Changing a nanobody against a phage tail assembly protein

The target is a phage tail assembly protein from Gammaproteobacteria: MSSIEVELQHPISIDGAQVKILRLRRPKVRDMLGVEQGARSDAEKEIQLFANLCEVTPEQLLDLDMADYAKLQKAYQDFLS

The starting nanobody, numbered sequentially along its chain, is: EVQLVESGGGLVQAGGSLRLFCAASGFTVGDKAIAWLRQAPGKRREWVALISALFIIQYADSVKDRFTISRDNAKNTVSLQMNSLKPEDTAIYFCARAFLYLVTLWGQGTQVTVSS

Computed backbone of the complex, before any changes:
Amino acid sequence: MSSIEVELQHPISIDGAQVKILRLRRPKVRDMLGVEQGARSDAEKEIQLFANLCEVTPEQLLDLDMADYAKLQKAYQDFLS
Amino acid sequence: EVQLVESGGGLVQAGGSLRLFCAASGFTVGDKAIAWLRQAPGKRREWVALISALFIIQYADSVKDRFTISRDNAKNTVSLQMNSLKPEDTAIYFCARAFLYLVTLWGQGTQVTVSS
């Protein structure tokens, strides 16, 4: 499985379009390496990683309801198990 | 000196309760994901509960509604309230600091034994 679809309970707007589903692609070592640079906090690194995996900006991801963000965390965990 | 120290383990009868504590030193628990994992005899270590830096809480399905993870930022501790304990909850319980489900610091572990 190369991606997991996450259905949003609270859709967000991206470039004027309502988005109801985010697709989180399978993380690779390169994805982790790309977010380990700088003095960013763990929260900021996580948001950047998930934004990269969903192919959105970190700013767009910040508009998610916390319950929907928790679904992204769960989907990420499922790829590692 | 960066470390995690667990306490609160012991022997309890099935149906009973225990509260585990994890005290952190050398870093602030509120800035990190803190988790409890457990390892039963002959089994691999499994995630039990996690509280993230973004305050999102996740539980393993097997402990949902029986276990509660919480964080006390003033004491720099994380705790795990375990209710309605079953013999299958018998394990060594580890406190861990994590980033994206990768453990970055292990505690020494505390034994929980649930007798039938």

All structures and binding effects described here are computed, not measured.

What does L54F/Y101G do to the starting design? The binder's Leu54, in CDR2, rests against target Ala43 and Tyr69. Its Tyr101, in CDR3, lies against target Tyr76 and Gln77 and hydrogen-bonds to the latter.

Prediction: The variant ranks lower, so the starting design remains the running best. No reliable bound structure emerges. Losing the tyrosine side chain is a plausible cost, but this variant cannot separate the two changes.

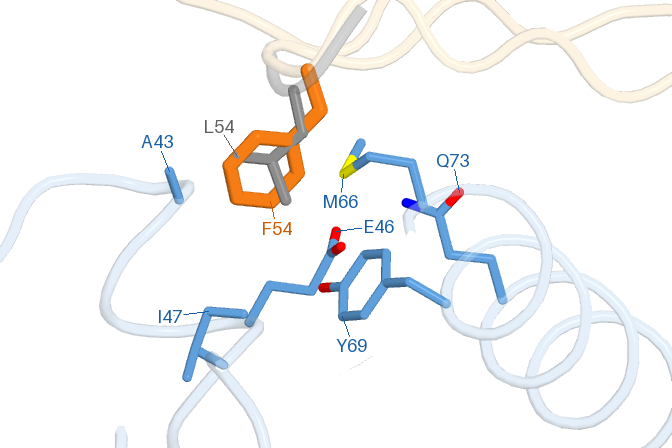
L54F is shown with the old side chain in gray, the new one in orange, and target residues including Ala43, Ile47 and Tyr69 in blue. Dashes in these pictures mark polar contacts in a single prediction; the text goes by what most predictions agree on, which may be fewer bonds.

How does F99Y fare? The binder's Phe99, in CDR3, contacts target Met32, Asp42 and Lys45.

Prediction: The predicted effect is negative, and the change is dropped. Tyrosine adds only a hydroxyl, which may be awkward to fit or costly to remove from water here, though the binder's placement is too uncertain to tell.

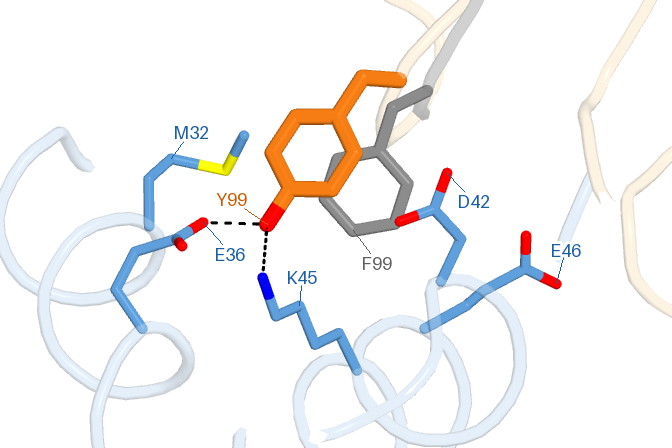
F99Y is shown near target Met32, Asp42 and Lys45.

What happens with A53V/L54F, which enlarges neighboring CDR2 side chains? Binder Ala53 has no consistent contact with the target, while Leu54 meets target Ala43 and Tyr69.

Prediction: Predicted affinity is higher, and this variant becomes the running best. Val53 reaches target Ala43, and Phe54 keeps the leucine's partners while adding target Glu46 and Ile47. Elsewhere, binder Tyr101 gains contact with target Leu80, and binder Gln58 loses its hydrogen bond to the backbone of target Ala70. The larger nonpolar side chains probably fill space against the target's helices, though neither can be credited alone.

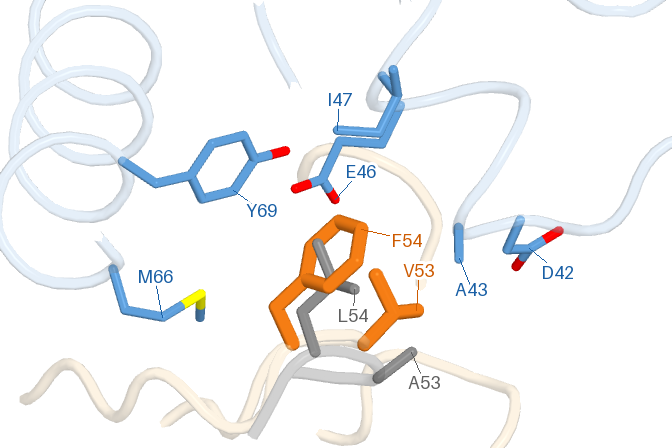
A53V/L54F is shown with target Ala43, Glu46, Ile47 and Tyr69.

What is the effect of D31E? The binder's Asp31, in CDR1, only grazes target Asp42.

Prediction: The variant ranks about the same and is not kept. Glu31 has the same charge and equally faint contact, which probably explains why its extra length matters so little.

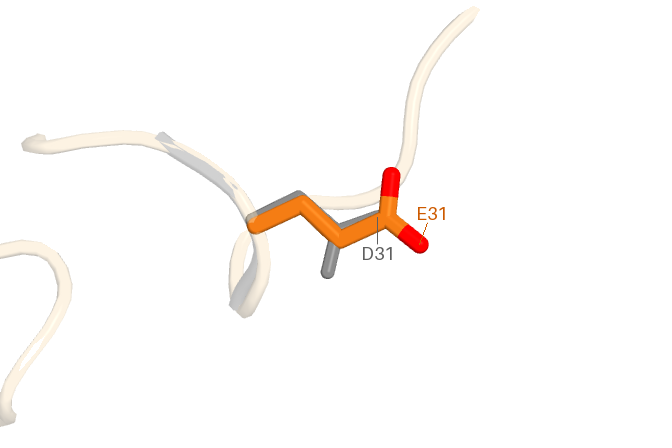
D31E is shown with no target residue close enough to draw.

Where does S52D/L100H rank? Binder Ser52, in CDR2, brushes target Gln73, and binder Leu100, in CDR3, sits among target Met32, Glu46, Leu49, Phe50 and Tyr76.

Prediction: It ranks far lower and is discarded, with no dependable model of the complex. A polar histidine may suit the leucine's largely hydrophobic surroundings poorly, and aspartate may bring an unpaired charge to the interface. Either could be responsible.

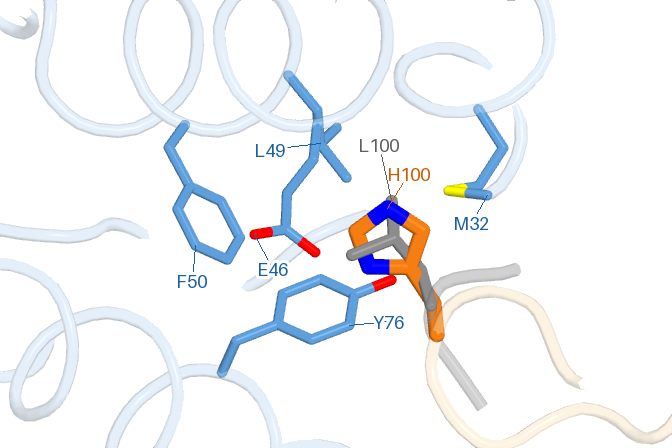
L100H is shown among target Met32, Glu46, Leu49, Phe50 and Tyr76.

What comes of A98L? The binder's Ala98, in CDR3, makes only marginal contact with target Asp42.

Prediction: The change is expected to enhance affinity and joins the running best. Leu98 itself still hardly meets the target, but contacts shift around it. Binder Val53 reaches target Asp42, binder Leu100 gains a backbone hydrogen bond with target Tyr76, and binder Tyr101 hydrogen-bonds to target Glu46. Meanwhile, binder Lys32, Phe99 and Leu100 lose packing against target Asp42, Met32 and Phe50, respectively. The benefit is probably indirect, perhaps through the way CDR3 is held.

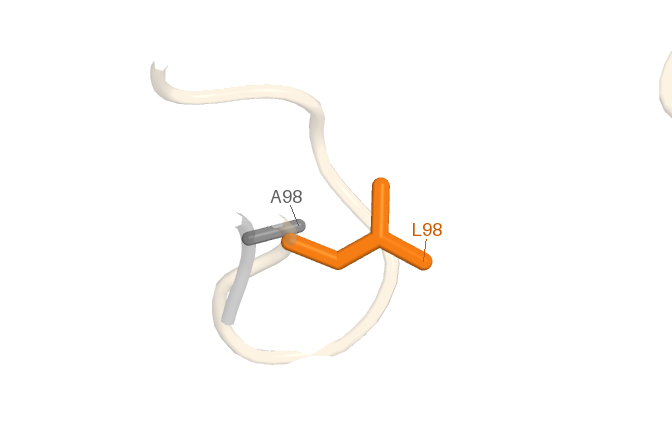
A98L is shown without target residues, as none is near enough to draw.

How does I56P/F99M compare with this running best? Binder Ile56, in CDR2, lies against target Met66, Tyr69, Ala70 and Gln73, and binder Phe99 now meets target Glu36, Asp42 and Lys45.

Prediction: Predicted affinity is much lower, and neither change is kept. Pro56 retains only target Met66, and Met99 merely skims target Glu36 and Lys45. Binder Phe55 moves onto target Ala43, Glu46 and Tyr69, while binder Val53 leaves target Asp42 and Ala43 and binder Ser52 loses a hydrogen bond to target Gln73. Proline's restricted backbone may reshape CDR2, and the loss of the aromatic ring in CDR3 may add to the cost.

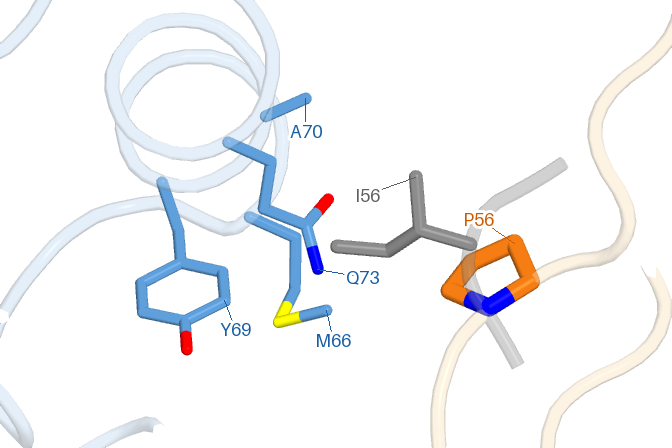
I56P is shown beside target Met66, Tyr69, Ala70 and Gln73.

What about F54S/L98V? The binder's Phe54 spans target Ala43, Glu46, Ile47 and Tyr69, whereas its Leu98 just grazes target Asp42.

Prediction: The pair is expected to hurt greatly, so the running best stands. The binder cannot be placed with confidence. A small, polar serine probably leaves the surface under the phenylalanine uncovered, and valine may also undo the indirect benefit of Leu98.

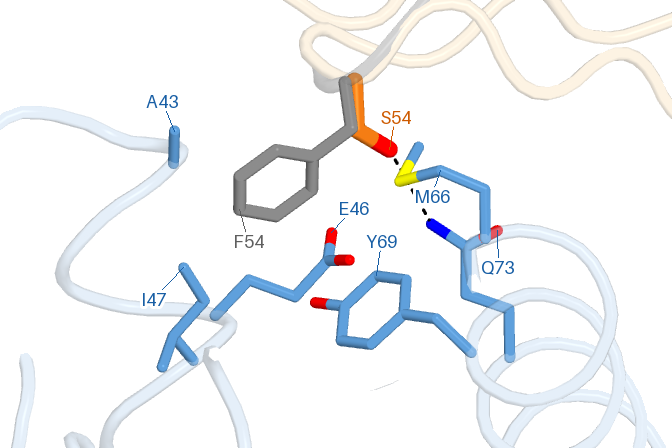
F54S is shown with target Ala43, Glu46, Ile47 and Tyr69.

What does T28I/L102I do? Binder Thr28, in CDR1, has no lasting target contact, and binder Leu102, in CDR3, leans on target Leu80.

Prediction: Predicted affinity is essentially unchanged, and the variant is set aside. Ile28 finds no steady partner, while Ile102 lightly touches target Met32 and Leu80. These positions appear to tolerate modest changes in shape.

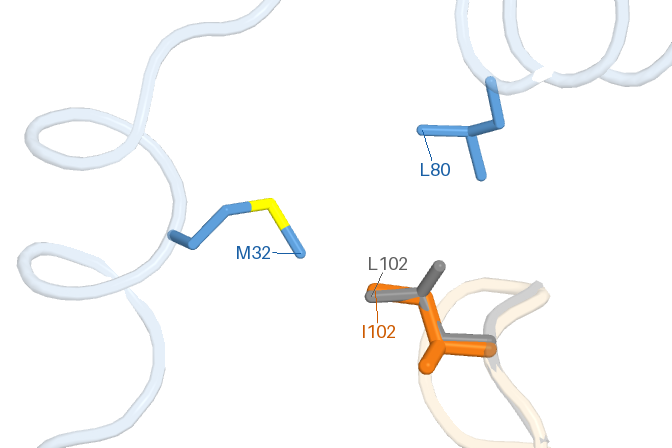
L102I is shown near target Met32 and Leu80.

How does Y101G fare on its own? The binder's Tyr101 now lies against target Glu46, Gln73, Tyr76 and Gln77, with hydrogen bonds to Glu46 and Gln73.

Prediction: The predicted effect is strongly negative, and the tyrosine stays. Gly101 makes only glancing contact with target Tyr76, Gln77 and Leu80, and binder Gln58 loses a hydrogen bond to target Gln77. Glycine supplies neither the ring's packing nor the hydroxyl's bonding, and it may loosen the loop. This also makes Y101G the likely liability in the first variant.

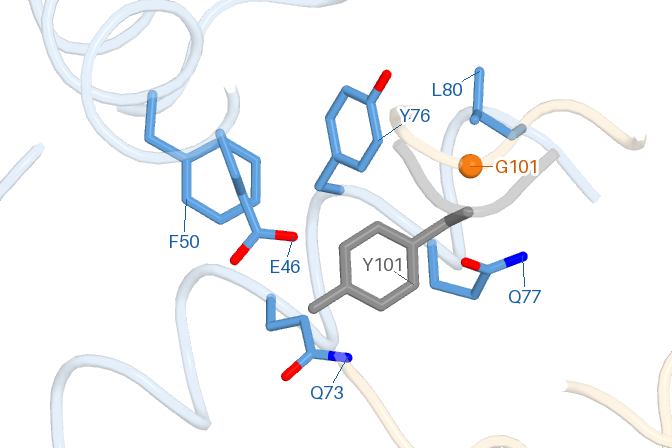
Y101G is shown with target Glu46, Gln73, Tyr76 and Gln77.

What follows from I56V/L100Y? Binder Ile56 contacts target Met66, Tyr69, Ala70 and Gln73. Binder Leu100 contacts target Met32, Glu46 and Leu49 and has a backbone hydrogen bond with target Tyr76.

Prediction: The variant ranks far lower and is dropped. With no trustworthy bound arrangement, the cause is uncertain. Tyrosine may be too bulky or polar for the leucine's niche, although shortening the isoleucine could also contribute.

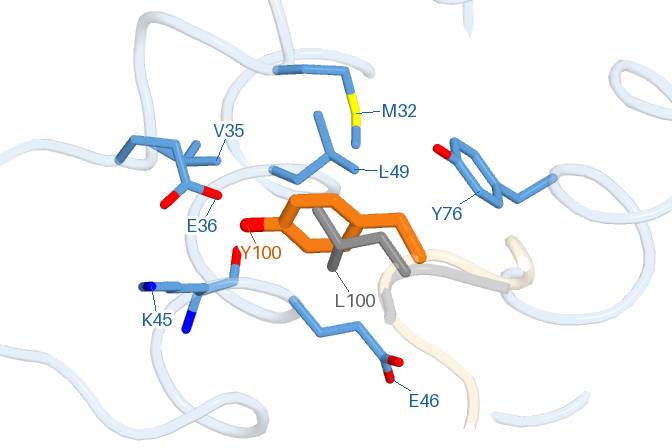
L100Y is shown among target Met32, Glu46, Leu49 and Tyr76.

Where does D31E/I56N rank? Binder Asp31 is barely within reach of target Asp42, and binder Ile56 rests on target Met66, Tyr69, Ala70 and Gln73.

Prediction: It ranks higher, and both changes enter the running best. Glu31 remains peripheral. Asn56 keeps contact with target Met66 and trades the remaining packing for a hydrogen bond to target Gln73. Since D31E alone is neutral in an earlier variant, I56N probably supplies the gain, with its amide offering a good partner for the glutamine's amide.

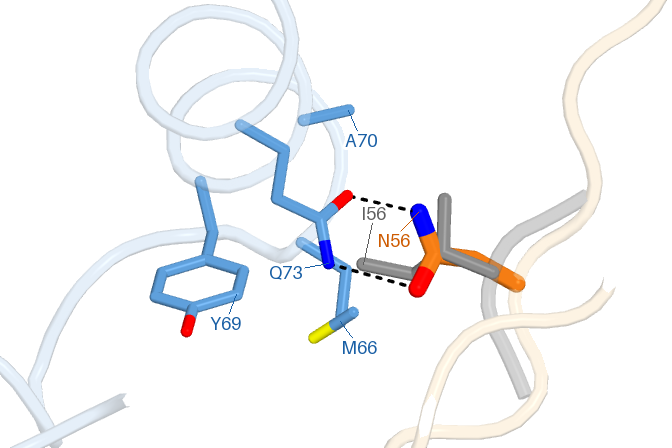
I56N is shown beside target Met66, Tyr69, Ala70 and Gln73.

What is the effect of V53L/N56S? Binder Val53 fits against target Asp42, Ala43 and Glu46, while binder Asn56 touches target Met66 and hydrogen-bonds to target Gln73.

Prediction: The pair is expected to reduce affinity sharply and is not kept. Leu53 holds the valine's contacts and adds a backbone hydrogen bond with target Gln73, while Ser56 still bonds to Gln73 but loses Met66. Binder Lys32 gains packing against target Asp42. However, binder Ser52 loses its bond to target Gln73, and target Glu46 loses its contact with binder Phe54 and its bond to binder Tyr101. The altered sizes may shift CDR2 enough to disturb this network.

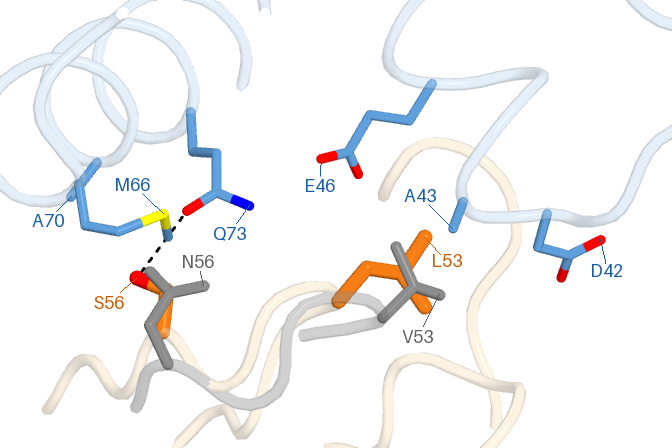
V53L/N56S is shown with target Asp42, Ala43, Glu46, Met66 and Gln73.

What happens with V53R? It puts a positive charge where the binder's Val53 meets target Asp42, Ala43 and Glu46.

Prediction: Predicted affinity is far lower, so valine remains. No convincing bound structure is found. Although the acidic neighbors could in principle form salt bridges, arginine may simply be too long for a space that suits a compact side chain.

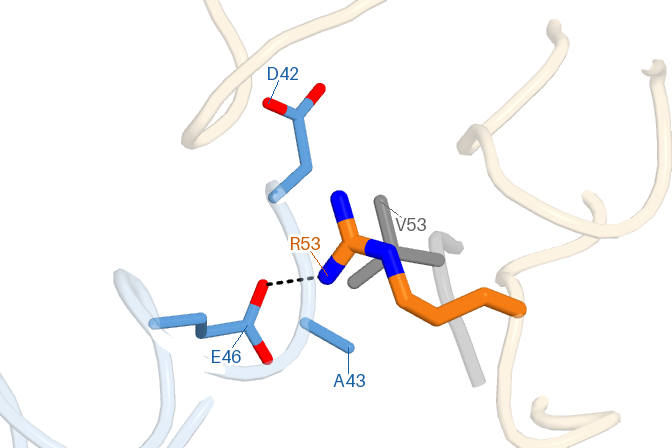
V53R is shown near target Asp42, Ala43 and Glu46.

How does L50I/L100V compare? Binder Leu50, in CDR2, skims target Gln77. Binder Leu100 sits against target Met32, Glu46 and Leu49, with a backbone hydrogen bond to target Tyr76.

Prediction: The variant is expected to hurt and is left behind. Ile50 stays marginal. Val100 keeps the backbone bond and contacts target Met32, Leu49 and Tyr76, but no longer Glu46. Target Glu46 also loses its contact with binder Phe54 and its bond to binder Tyr101, and binder Ser52 loses its bond to target Gln73. The shorter valine may seat the binder differently, though its role is not isolated.

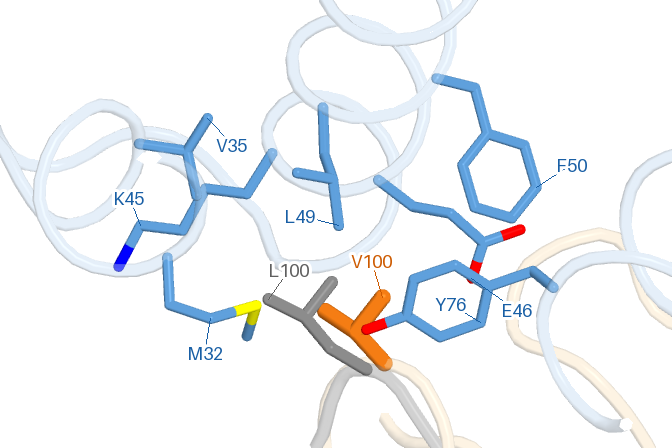
L100V is shown among target Met32, Glu46, Leu49 and Tyr76.

What comes of F55G/N56I? Binder Phe55, in CDR2, has no persistent target contact, and binder Asn56 meets target Met66 and bonds to target Gln73.

Prediction: The variant ranks much lower, and the running best is unchanged. Gly55 has no steady contact either. Ile56 recovers its packing against target Met66, Tyr69, Ala70 and Gln73 without the hydrogen bond, and binder Val53 loses target Asp42. Reversing I56N probably accounts for part of the drop, and glycine may make the loop too flexible.

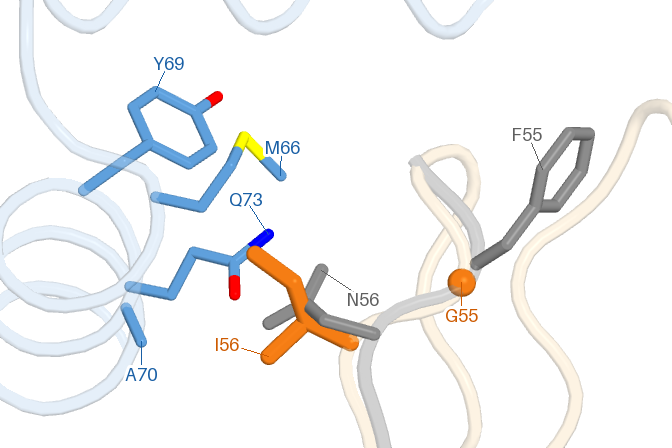
F55G/N56I is shown with target Met66, Tyr69, Ala70 and Gln73.

What does L100F/L102F do? The binder's Leu100 contacts target Met32, Glu46 and Leu49 and has its backbone bond with target Tyr76, while its Leu102 rests on target Leu80.

Prediction: The predicted effect is strongly negative, and both leucines stay. Phe100 keeps those interactions and adds target Val35 and Lys45, and Phe102 still meets Leu80. The contacts do not explain the result, though the rings may introduce strain.

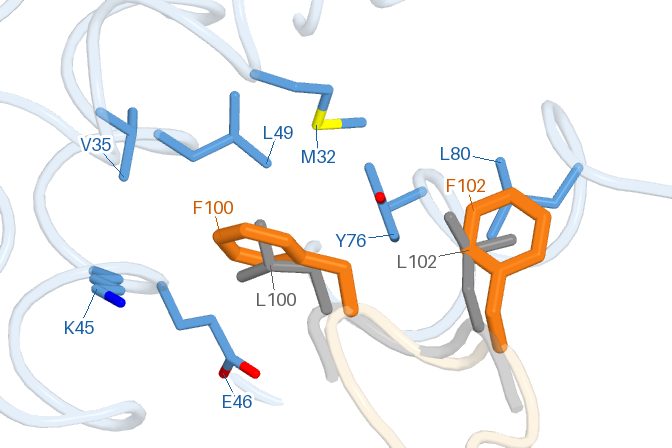
L100F/L102F is shown with target Met32, Val35, Lys45, Leu49 and Leu80.

How does S52A/Y101F, which removes a hydroxyl at each position, fare? Binder Ser52 hydrogen-bonds to target Gln73. Binder Tyr101 bonds to target Glu46 and Gln73 and also lies against target Tyr76 and Gln77.

Prediction: It is expected to reduce affinity greatly and is discarded. Ala52 only brushes Gln73. Phe101 still lies against Gln73, Tyr76 and Gln77, but its hydrogen bonds and Glu46 contact are gone. Binder Val53 and Phe54 also lose target Asp42 and Glu46, respectively. The hydroxyls probably help align both loops on the target, although their separate shares are unknown.

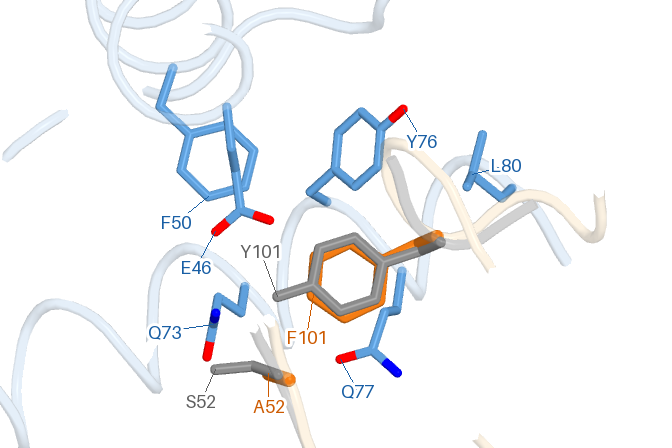
S52A/Y101F is shown with target Glu46, Gln73, Tyr76 and Gln77.

What is the effect of V53P? The binder's Val53 lies against target Asp42, Ala43 and Glu46.

Prediction: The variant ranks far lower and is not adopted. Pro53 makes no stable target contact. Binder Ser52 loses its bond to target Gln73, binder Phe54 loses target Glu46, and binder Asn56 shifts its packing from target Met66 to Gln73. Proline is close to valine in size, so its backbone constraint and missing amide hydrogen are the likely causes.

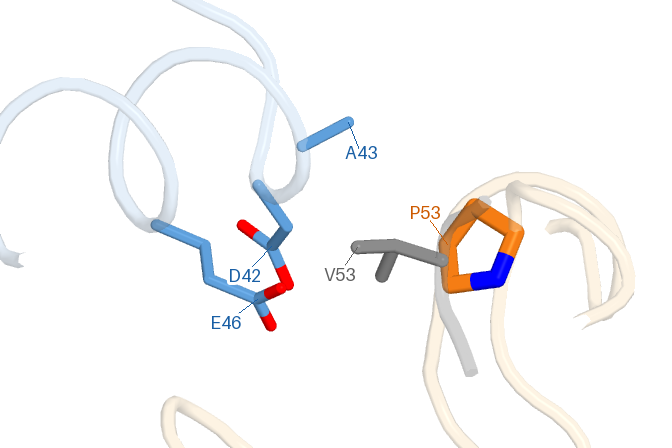
V53P is shown near target Asp42, Ala43 and Glu46.

The best design overall carries D31E/A53V/L54F/I56N/A98L, ranks far higher than the start, and has a confidently predicted interface: EVQLVESGGGLVQAGGSLRLFCAASGFTVGEKAIAWLRQAPGKRREWVALISVFFNIQYADSVKDRFTISRDNAKNTVSLQMNSLKPEDTAIYFCARLFLYLVTLWGQGTQVTVSS

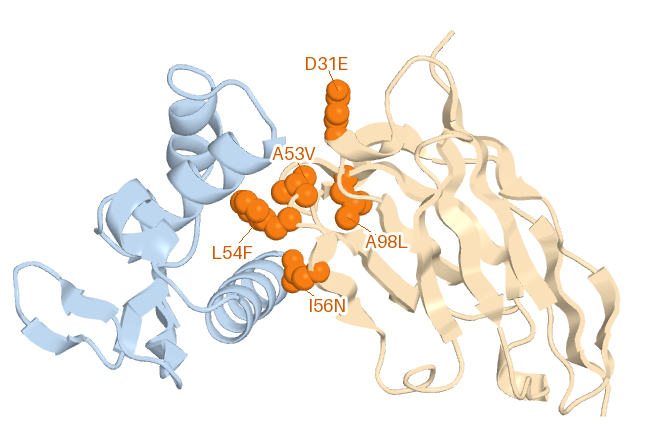
The final complex is shown with the target in pale blue, the binder in pale orange, and side chains that differ from the start as orange spheres.

What does this target want from a binder? The predictions favor closely fitted nonpolar side chains against its helices, joined by hydrogen bonds to its Glu46 and Gln73. In the binder's CDR2, that means a compact Val53 against target Asp42, Ala43 and Glu46, and an aromatic Phe54 extending to target Ile47 and Tyr69. The binder's small, polar Ser52 and Asn56 both bond to target Gln73.

In CDR3, the predictions favor Tyr101, whose ring meets target Tyr76 and Gln77 and which bonds to target Glu46 and Gln73. They also favor a medium-sized aliphatic Leu100 beside target Met32 and Leu49, phenylalanine over tyrosine at binder position 99 beside target Asp42 and Lys45, and Leu98 as apparent loop support. Binder Lys32 forms a salt bridge with target Asp42 and binder Gln58 bonds to target Gln77, though neither is varied, and binder Leu102 covers target Leu80.

The predictions argue against arginine or proline at binder position 53 and glycine at 101. With less certainty, because the changes come in pairs, they also disfavor proline at 56, glycine at 55, serine at 54, replacing Leu100, and removing the hydroxyls at 52 and 101. Added bulk or a complementary charge is not enough by itself: the favored side chains fit their space and leave the surrounding hydrogen bonds to Glu46 and Gln73 intact.